The target is a HutD/Ves family protein from Gammaproteobacteria.

Target sequence: MIELIRADQYTKMLWKNGAGFTLEIARSQGEADFDWRISMADVTTSGPFSLFPNKQRIISVLDGQGIVLHVDELPAKTLNQGDIFAFHGESQVQSELVNGAIRDLNLISVHDKFHRTLILSGFCFLKIAKI

Starting nanobody, numbered sequentially along the chain: QVQLQESGGGLEQAGDSLRLSCAASGLIPSIDTAGWFRQAPGKEREFVAYIDLSSGSTYYTNSVKGRFTISRDNAKNTVYLQMNSLKPEDTAVYYCAREEVRRLRRGRIYTLYWGQGTQVTVSS

Computed backbone of the complex, before any changes:
Amino acid sequence: MIELIRADQYTKMLWKNGAGFTLEIARSQGEADFDWRISMADVTTSGPFSLFPNKQRIISVLDGQGIVLHVDELPAKTLNQGDIFAFHGESQVQSELVNGAIRDLNLISVHDKFHRTLILSGFCFLKIAKI
Amino acid sequence: QVQLQESGGGLEQAGDSLRLSCAASGLIPSIDTAGWFRQAPGKEREFVAYIDLSSGSTYYTNSVKGRFTISRDNAKNTVYLQMNSLKPEDTAVYYCAREEVRRLRRGRIYTLYWGQGTQVTVSS
């Protein structure tokens, strides 16, 4: 079964600190915590990422001039438009905007329940399949 | 599909030595970083050491400098952590991590993989 989710169905959530907002596209059905979530975020200020314990995370920069990530004290990496980063949601991430705000795509899902695929090629193709 | 397998954990006495191994399968050798992390009960996961697999450059957290050595064996696709002069505060689950970087038609994909961990217990 294919379900179409249009932009007017997205849930917008302003960040309390005013540093950006999240557009939640869809999430798994459930109570307080999701098994998977697809969202976009506009990041307007450098700062830390939220933690998502027991989840895998894929992010991609859709728009903007780049973001530098410091992940778990490993060497810093710069993500430019079109770059993708897959990591564990419990990793400690500090970010620095290179030049101005960015918009990113986020796919977050519990470990060991889902195969995840992200393809950027004119369209963003996301696949989440239960194991 | 990358998988990391730690081995070599166990129970040791203070002052003893132990060598951890992390074997990787399914990796494509390119620009790559490997590291070791540890998590003691009730504490956050902390960095221990990393190695740049291309250059061999290493970096250690202060509490393990001079006692621990990270190394690699490219032929076995394996990274090691030699742990000498063990202390009770080294007790933790040790995780290996590797970062794969692949080039796409446009951009790059970075993937950070983690092992399941191996327990190291050091008694006084």

All structures and binding effects here are computed predictions, not experimental findings.

## Candidate 1: Y110A and T111I

The variant carrying Y110A and T111I is predicted to be a much weaker binder than the starting design, our current lead. In the nanobody's CDR3, Tyr110 packs against target Lys77, Leu79 and Phe85 and forms backbone hydrogen bonds with Ile84 and Ala86. Its neighbour Thr111 touches target Ala86. The variant has no reliable pose, and although losing the ring is a plausible cause, the two replacements cannot be separated.

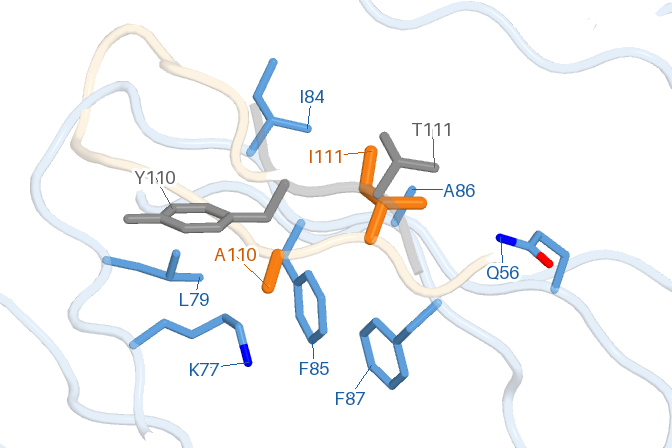
Y110A and T111I overlaid on the lead's pose near target Lys77, Phe85 and Ala86, with old side chains gray, new ones orange and target residues blue. Here and below, any dashes link polar atoms that lie close in one sampled model; a bond that most other predictions lack is treated as absent in the text.

## Candidate 2: T111Y

Applied to this binder, T111Y is predicted to be detrimental. A large ring takes the place of the small threonine beside target Ala86, and the model cannot confidently place the nanobody. Space may be limited here.

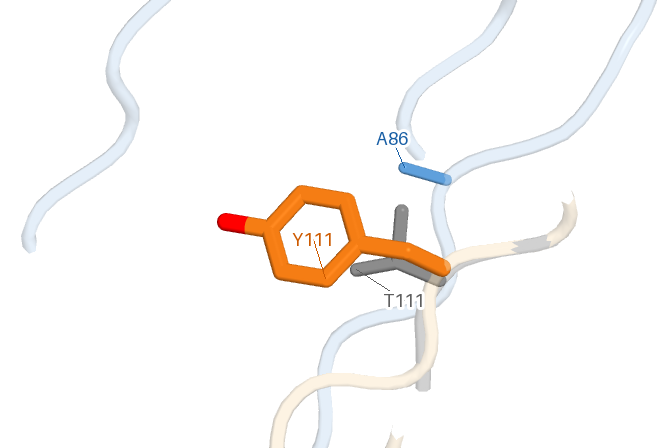
T111Y beside target Ala86.

## Candidate 3: Y110K

Predicted binding under Y110K is severely impaired, with no dependable pose. A flexible, positive side chain is probably a poor substitute for a ring against target Leu79 and Phe85, and it may also repel Lys77.

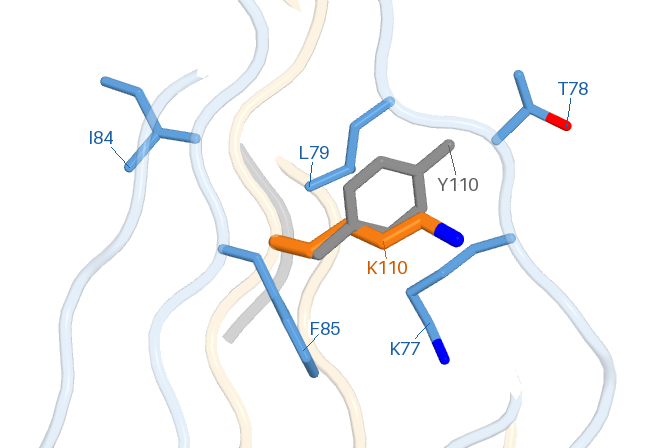
Y110K overlaid on the lead's pose, with target Lys77, Leu79 and Phe85.

## Candidate 4: Y110S

The Y110S variant, modelled with the target, is seemingly a far weaker binder and finds no convincing position. Serine offers a hydroxyl, as tyrosine does, but is presumably too small and polar to cover target Leu79 and Phe85.

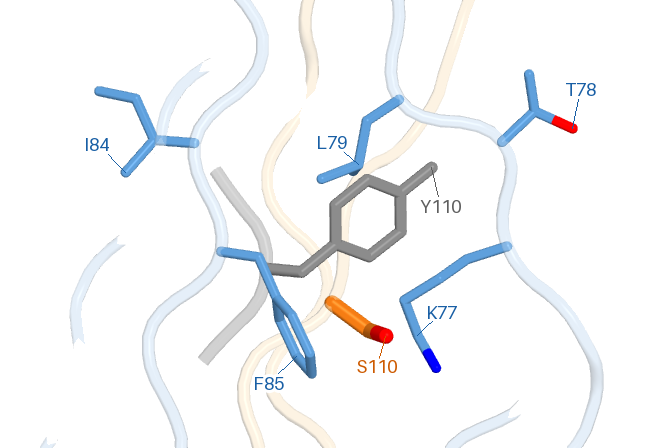
Y110S overlaid on the lead's pose, near target Lys77, Leu79 and Phe85.

## Candidate 5: Y50L

Y50L is predicted to be highly detrimental to binding. Tyr50, in the nanobody's CDR2, rests on Pro75 in a target loop, and with leucine the pose becomes uncertain. Aromatic rings stack well on proline, which a branched side chain may fail to imitate.

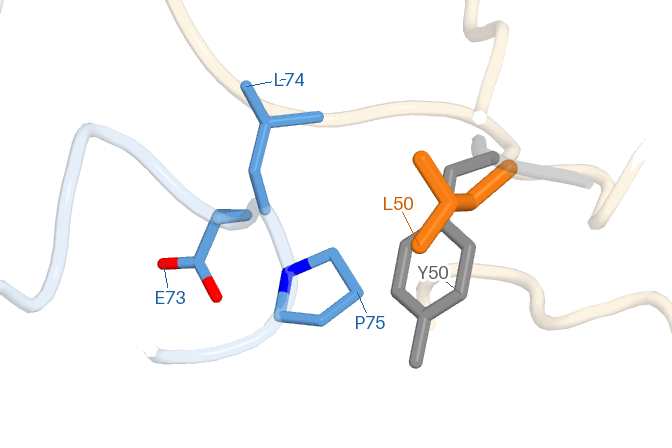
Y50L beside target Glu73, Leu74 and Pro75.

## Candidate 6: R108K

Binding under R108K is predicted to improve. In CDR3, Arg108 forms a salt bridge with target Asp83 and a hydrogen bond to the backbone of Thr78, while its own backbone bonds to Asp83 and Ile84. Lysine keeps all of these and also packs against Asp83, suggesting that its slimmer tip delivers the same charge with a closer fit. This becomes the current lead.

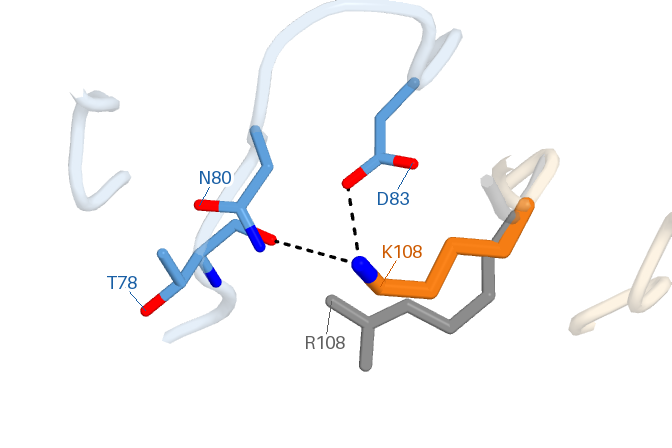
R108K with target Thr78, Asn80 and Asp83.

## Candidate 7: I109T

The modelled I109T variant is seemingly a weaker binder than the current lead. Threonine still touches target Ile84, as this CDR3 isoleucine does, but further along the loop Leu112 loses contact with target Phe87. A smaller, more polar side chain may seat the loop less well.

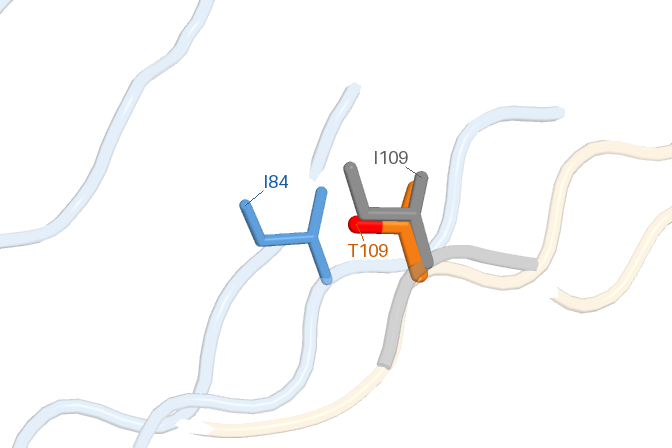
I109T against target Ile84.

## Candidate 8: L112W

Applied to the current lead, L112W is predicted to harm binding greatly. CDR3's Leu112 packs against target Leu74 and Phe87 and pairs its backbone with Ala86. Tryptophan yields no trustworthy pose, perhaps because its bulk crowds this hydrophobic spot and disturbs the pairing.

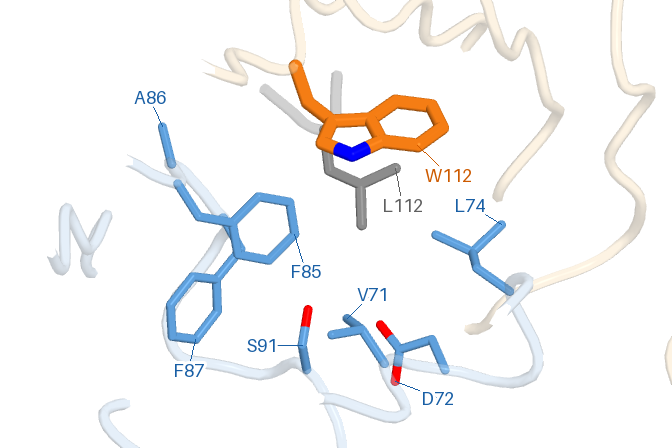
L112W among target Leu74, Ala86 and Phe87.

## Candidate 9: K108I

Predicted binding under K108I is sharply impaired, and the complex cannot be modelled with confidence. Isoleucine can supply neither lysine's salt bridge to target Asp83 nor its side-chain hydrogen bond to Thr78, which likely explains the drop.

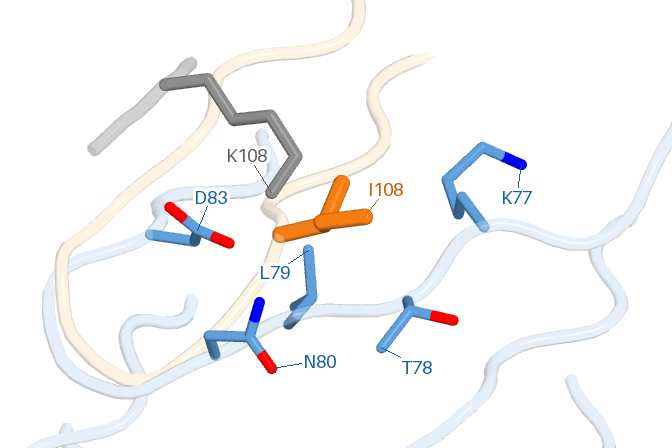
K108I overlaid on the lead's pose, near target Thr78 and Asp83.

## Candidate 10: Y110H and T111G

Modelled with the target, the variant with Y110H and T111G appears to bind far more weakly and has no settled pose. Histidine offers target Leu79 and Phe85 a smaller, more polar ring, while glycine removes the side chain beside Ala86 and may loosen the backbone. Either could be responsible.

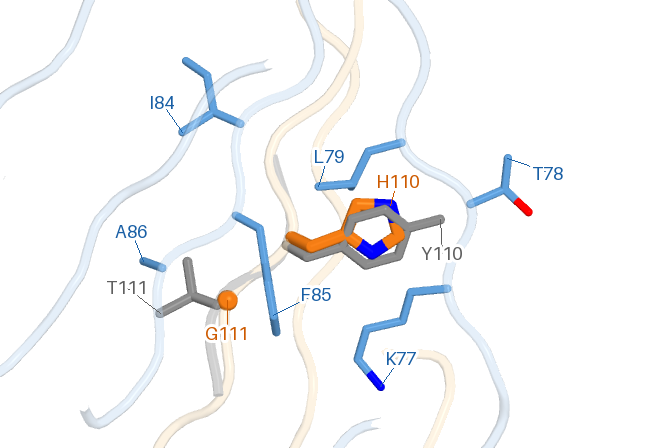
Y110H and T111G with target Leu79, Phe85 and Ala86.

## Candidate 11: K108I and Y110F

Together, K108I and Y110F are predicted to be very detrimental, leaving the pose unresolved. The pair removes the charge facing target Asp83 and the hydroxyl from the ring against Phe85. Since K108I alone already causes a large predicted loss, this says little about phenylalanine.

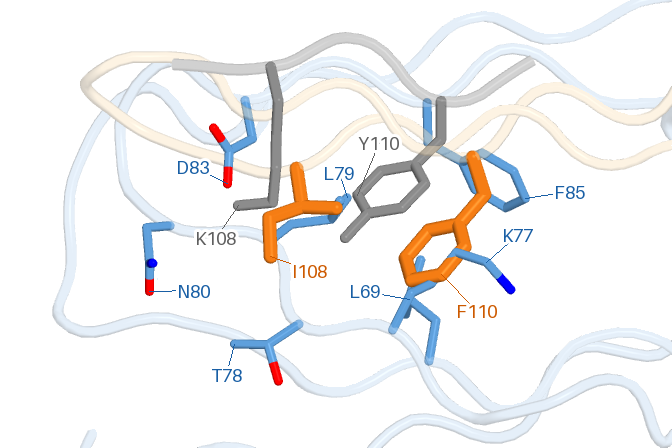
K108I and Y110F overlaid on the lead's pose, near target Leu79, Asp83 and Phe85.

## Candidate 12: T33I and Y110F

Binding under T33I and Y110F is predicted to improve. In CDR1, Ile33 touches target Pro75 as threonine did, now with a wholly nonpolar side chain. Phe110 keeps tyrosine's packing on Lys77, Leu79 and Phe85 and both backbone bonds, so the hydroxyl looks dispensable. The nanobody's Lys108 does lose its hydrogen bond to Thr78.

The contacts do not explain the gain, and neither replacement can be credited alone. Both join Lys108 in the new lead.

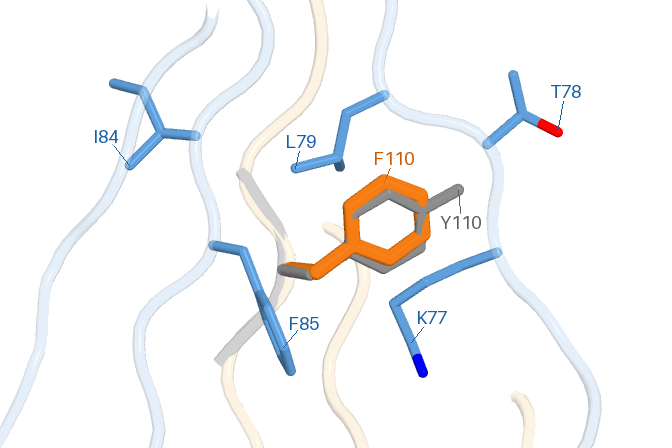
Y110F with target Lys77, Leu79 and Phe85.

## Candidate 13: Y50F and F110L

The variant combining Y50F and F110L is seemingly a much weaker binder in the model, with no reliable placement. Tyr50, now touching target Leu74 as well as Pro75, loses its hydroxyl, and position 110 loses its ring. Leucine may cover target Leu79 and Phe85 less well, but the pairing leaves the cause open.

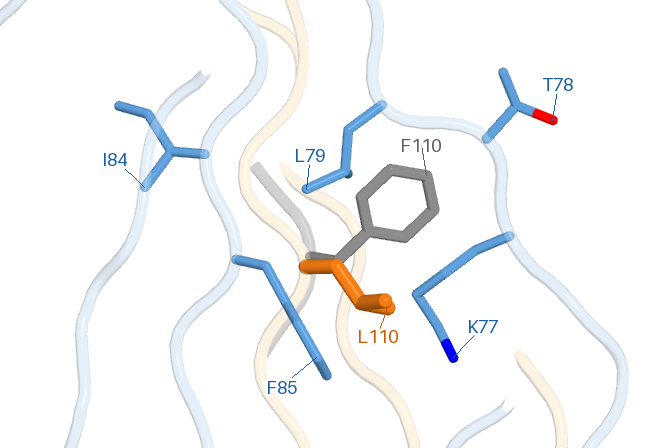
F110L overlaid on the lead's pose, beside target Lys77, Leu79 and Phe85.

## Candidate 14: K108V

K108V is predicted to be strongly detrimental, and the model gives no firm pose. Like isoleucine, valine is branched and uncharged, so it cannot form the salt bridge with target Asp83. With the Thr78 bond already absent from the lead, the missing charge looks the likelier cause.

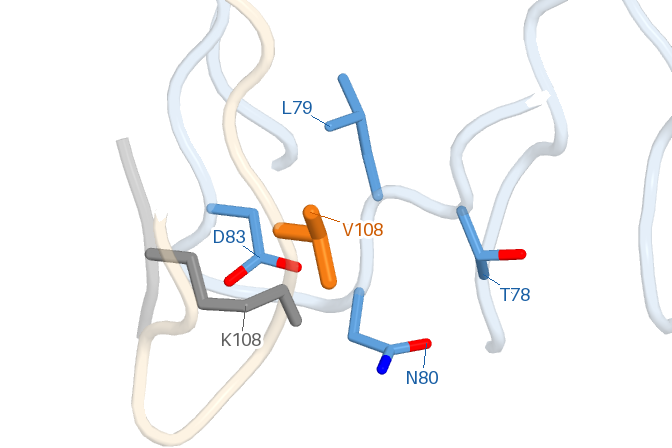
K108V overlaid on the lead's pose, near target Asn80 and Asp83.

## Candidate 15: E99I

Predicted binding under E99I is improved. Glu99, in CDR3, packs against target Lys77 and forms a salt bridge with it. Isoleucine keeps the packing and adds contact with Leu74, while the nanobody's Asp32 takes over the salt bridge. The design seems to gain hydrophobic contact without leaving the lysine's charge unpaired, and it becomes the current lead.

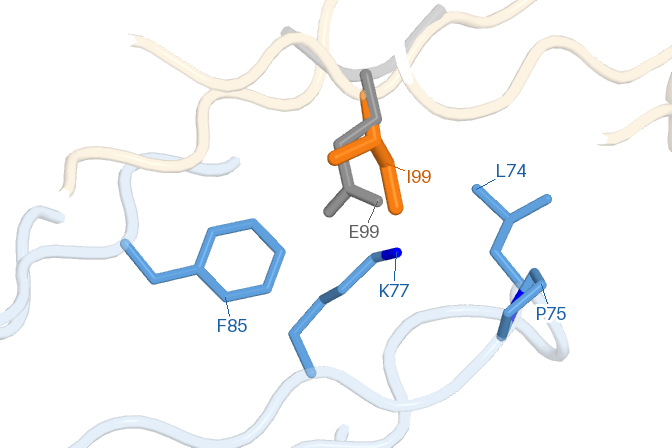
E99I with target Leu74, Lys77 and Phe85.

## Candidate 16: F110Q

The F110Q variant, modelled in complex, is seemingly a far weaker binder, with no credible pose. Glutamine's polar amide probably cannot replace the ring's broad contact with target Lys77, Leu79 and Phe85, echoing the results for lysine and serine.

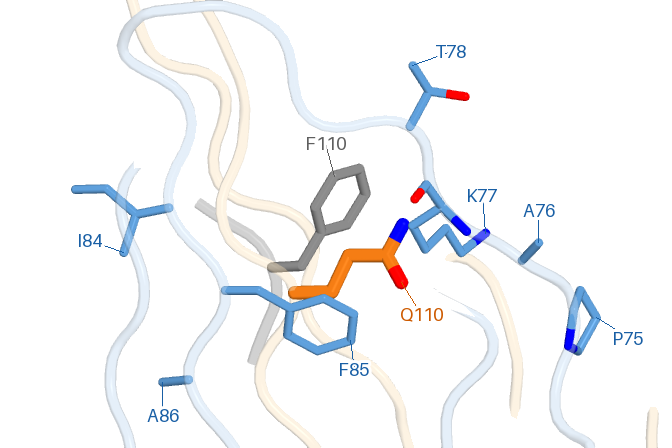
F110Q overlaid on the lead's pose, near target Lys77, Ile84 and Phe85.

## What the target wants

The best design is candidate 15, carrying T33I, E99I, R108K and Y110F. It has a confidently modelled interface and is predicted to bind far better than the start.

Final sequence: QVQLQESGGGLEQAGDSLRLSCAASGLIPSIDIAGWFRQAPGKEREFVAYIDLSSGSTYYTNSVKGRFTISRDNAKNTVYLQMNSLKPEDTAVYYCARIEVRRLRRGKIFTLYWGQGTQVTVSS

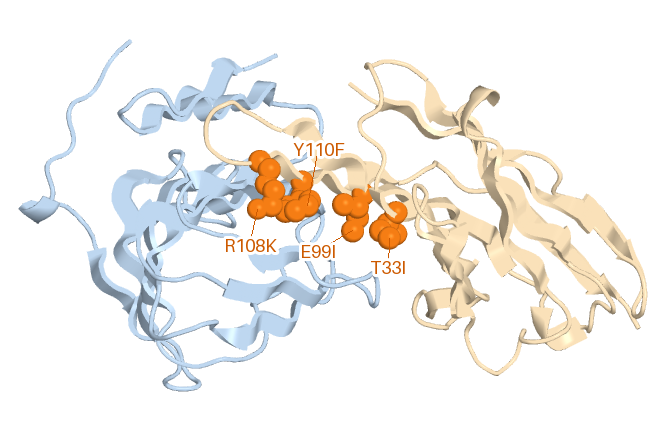
The final complex, with the target pale blue, the nanobody pale orange and the changed side chains as orange spheres.

The predictions favor a CDR3 that pairs its backbone with the target strand at Ile84 and Ala86, through nanobody positions 108, 110 and 112. Along that stretch they prefer a positive charge at 108 facing Asp83, ideally lysine, and isoleucine at 109 against Ile84. Position 110 suits phenylalanine or tyrosine over Lys77, Leu79 and Phe85, and 112 suits leucine against Leu74 and Phe87.

Around target Leu74 and Pro75, the models favor Tyr50 and a hydrophobic Ile99, with Asp32 available to pair with Lys77. Ile33 is compatible, though never tested alone. The framework completes the final interface, with Phe37, Arg45 and Phe47 meeting the target loop from Asp72 to Leu74, and Trp114 on His88.

The predictions argue against uncharged, branched residues at 108, polar or charged substitutes for the ring at 110, threonine at 109, leucine at 50, and bulky aromatics at 111 or 112.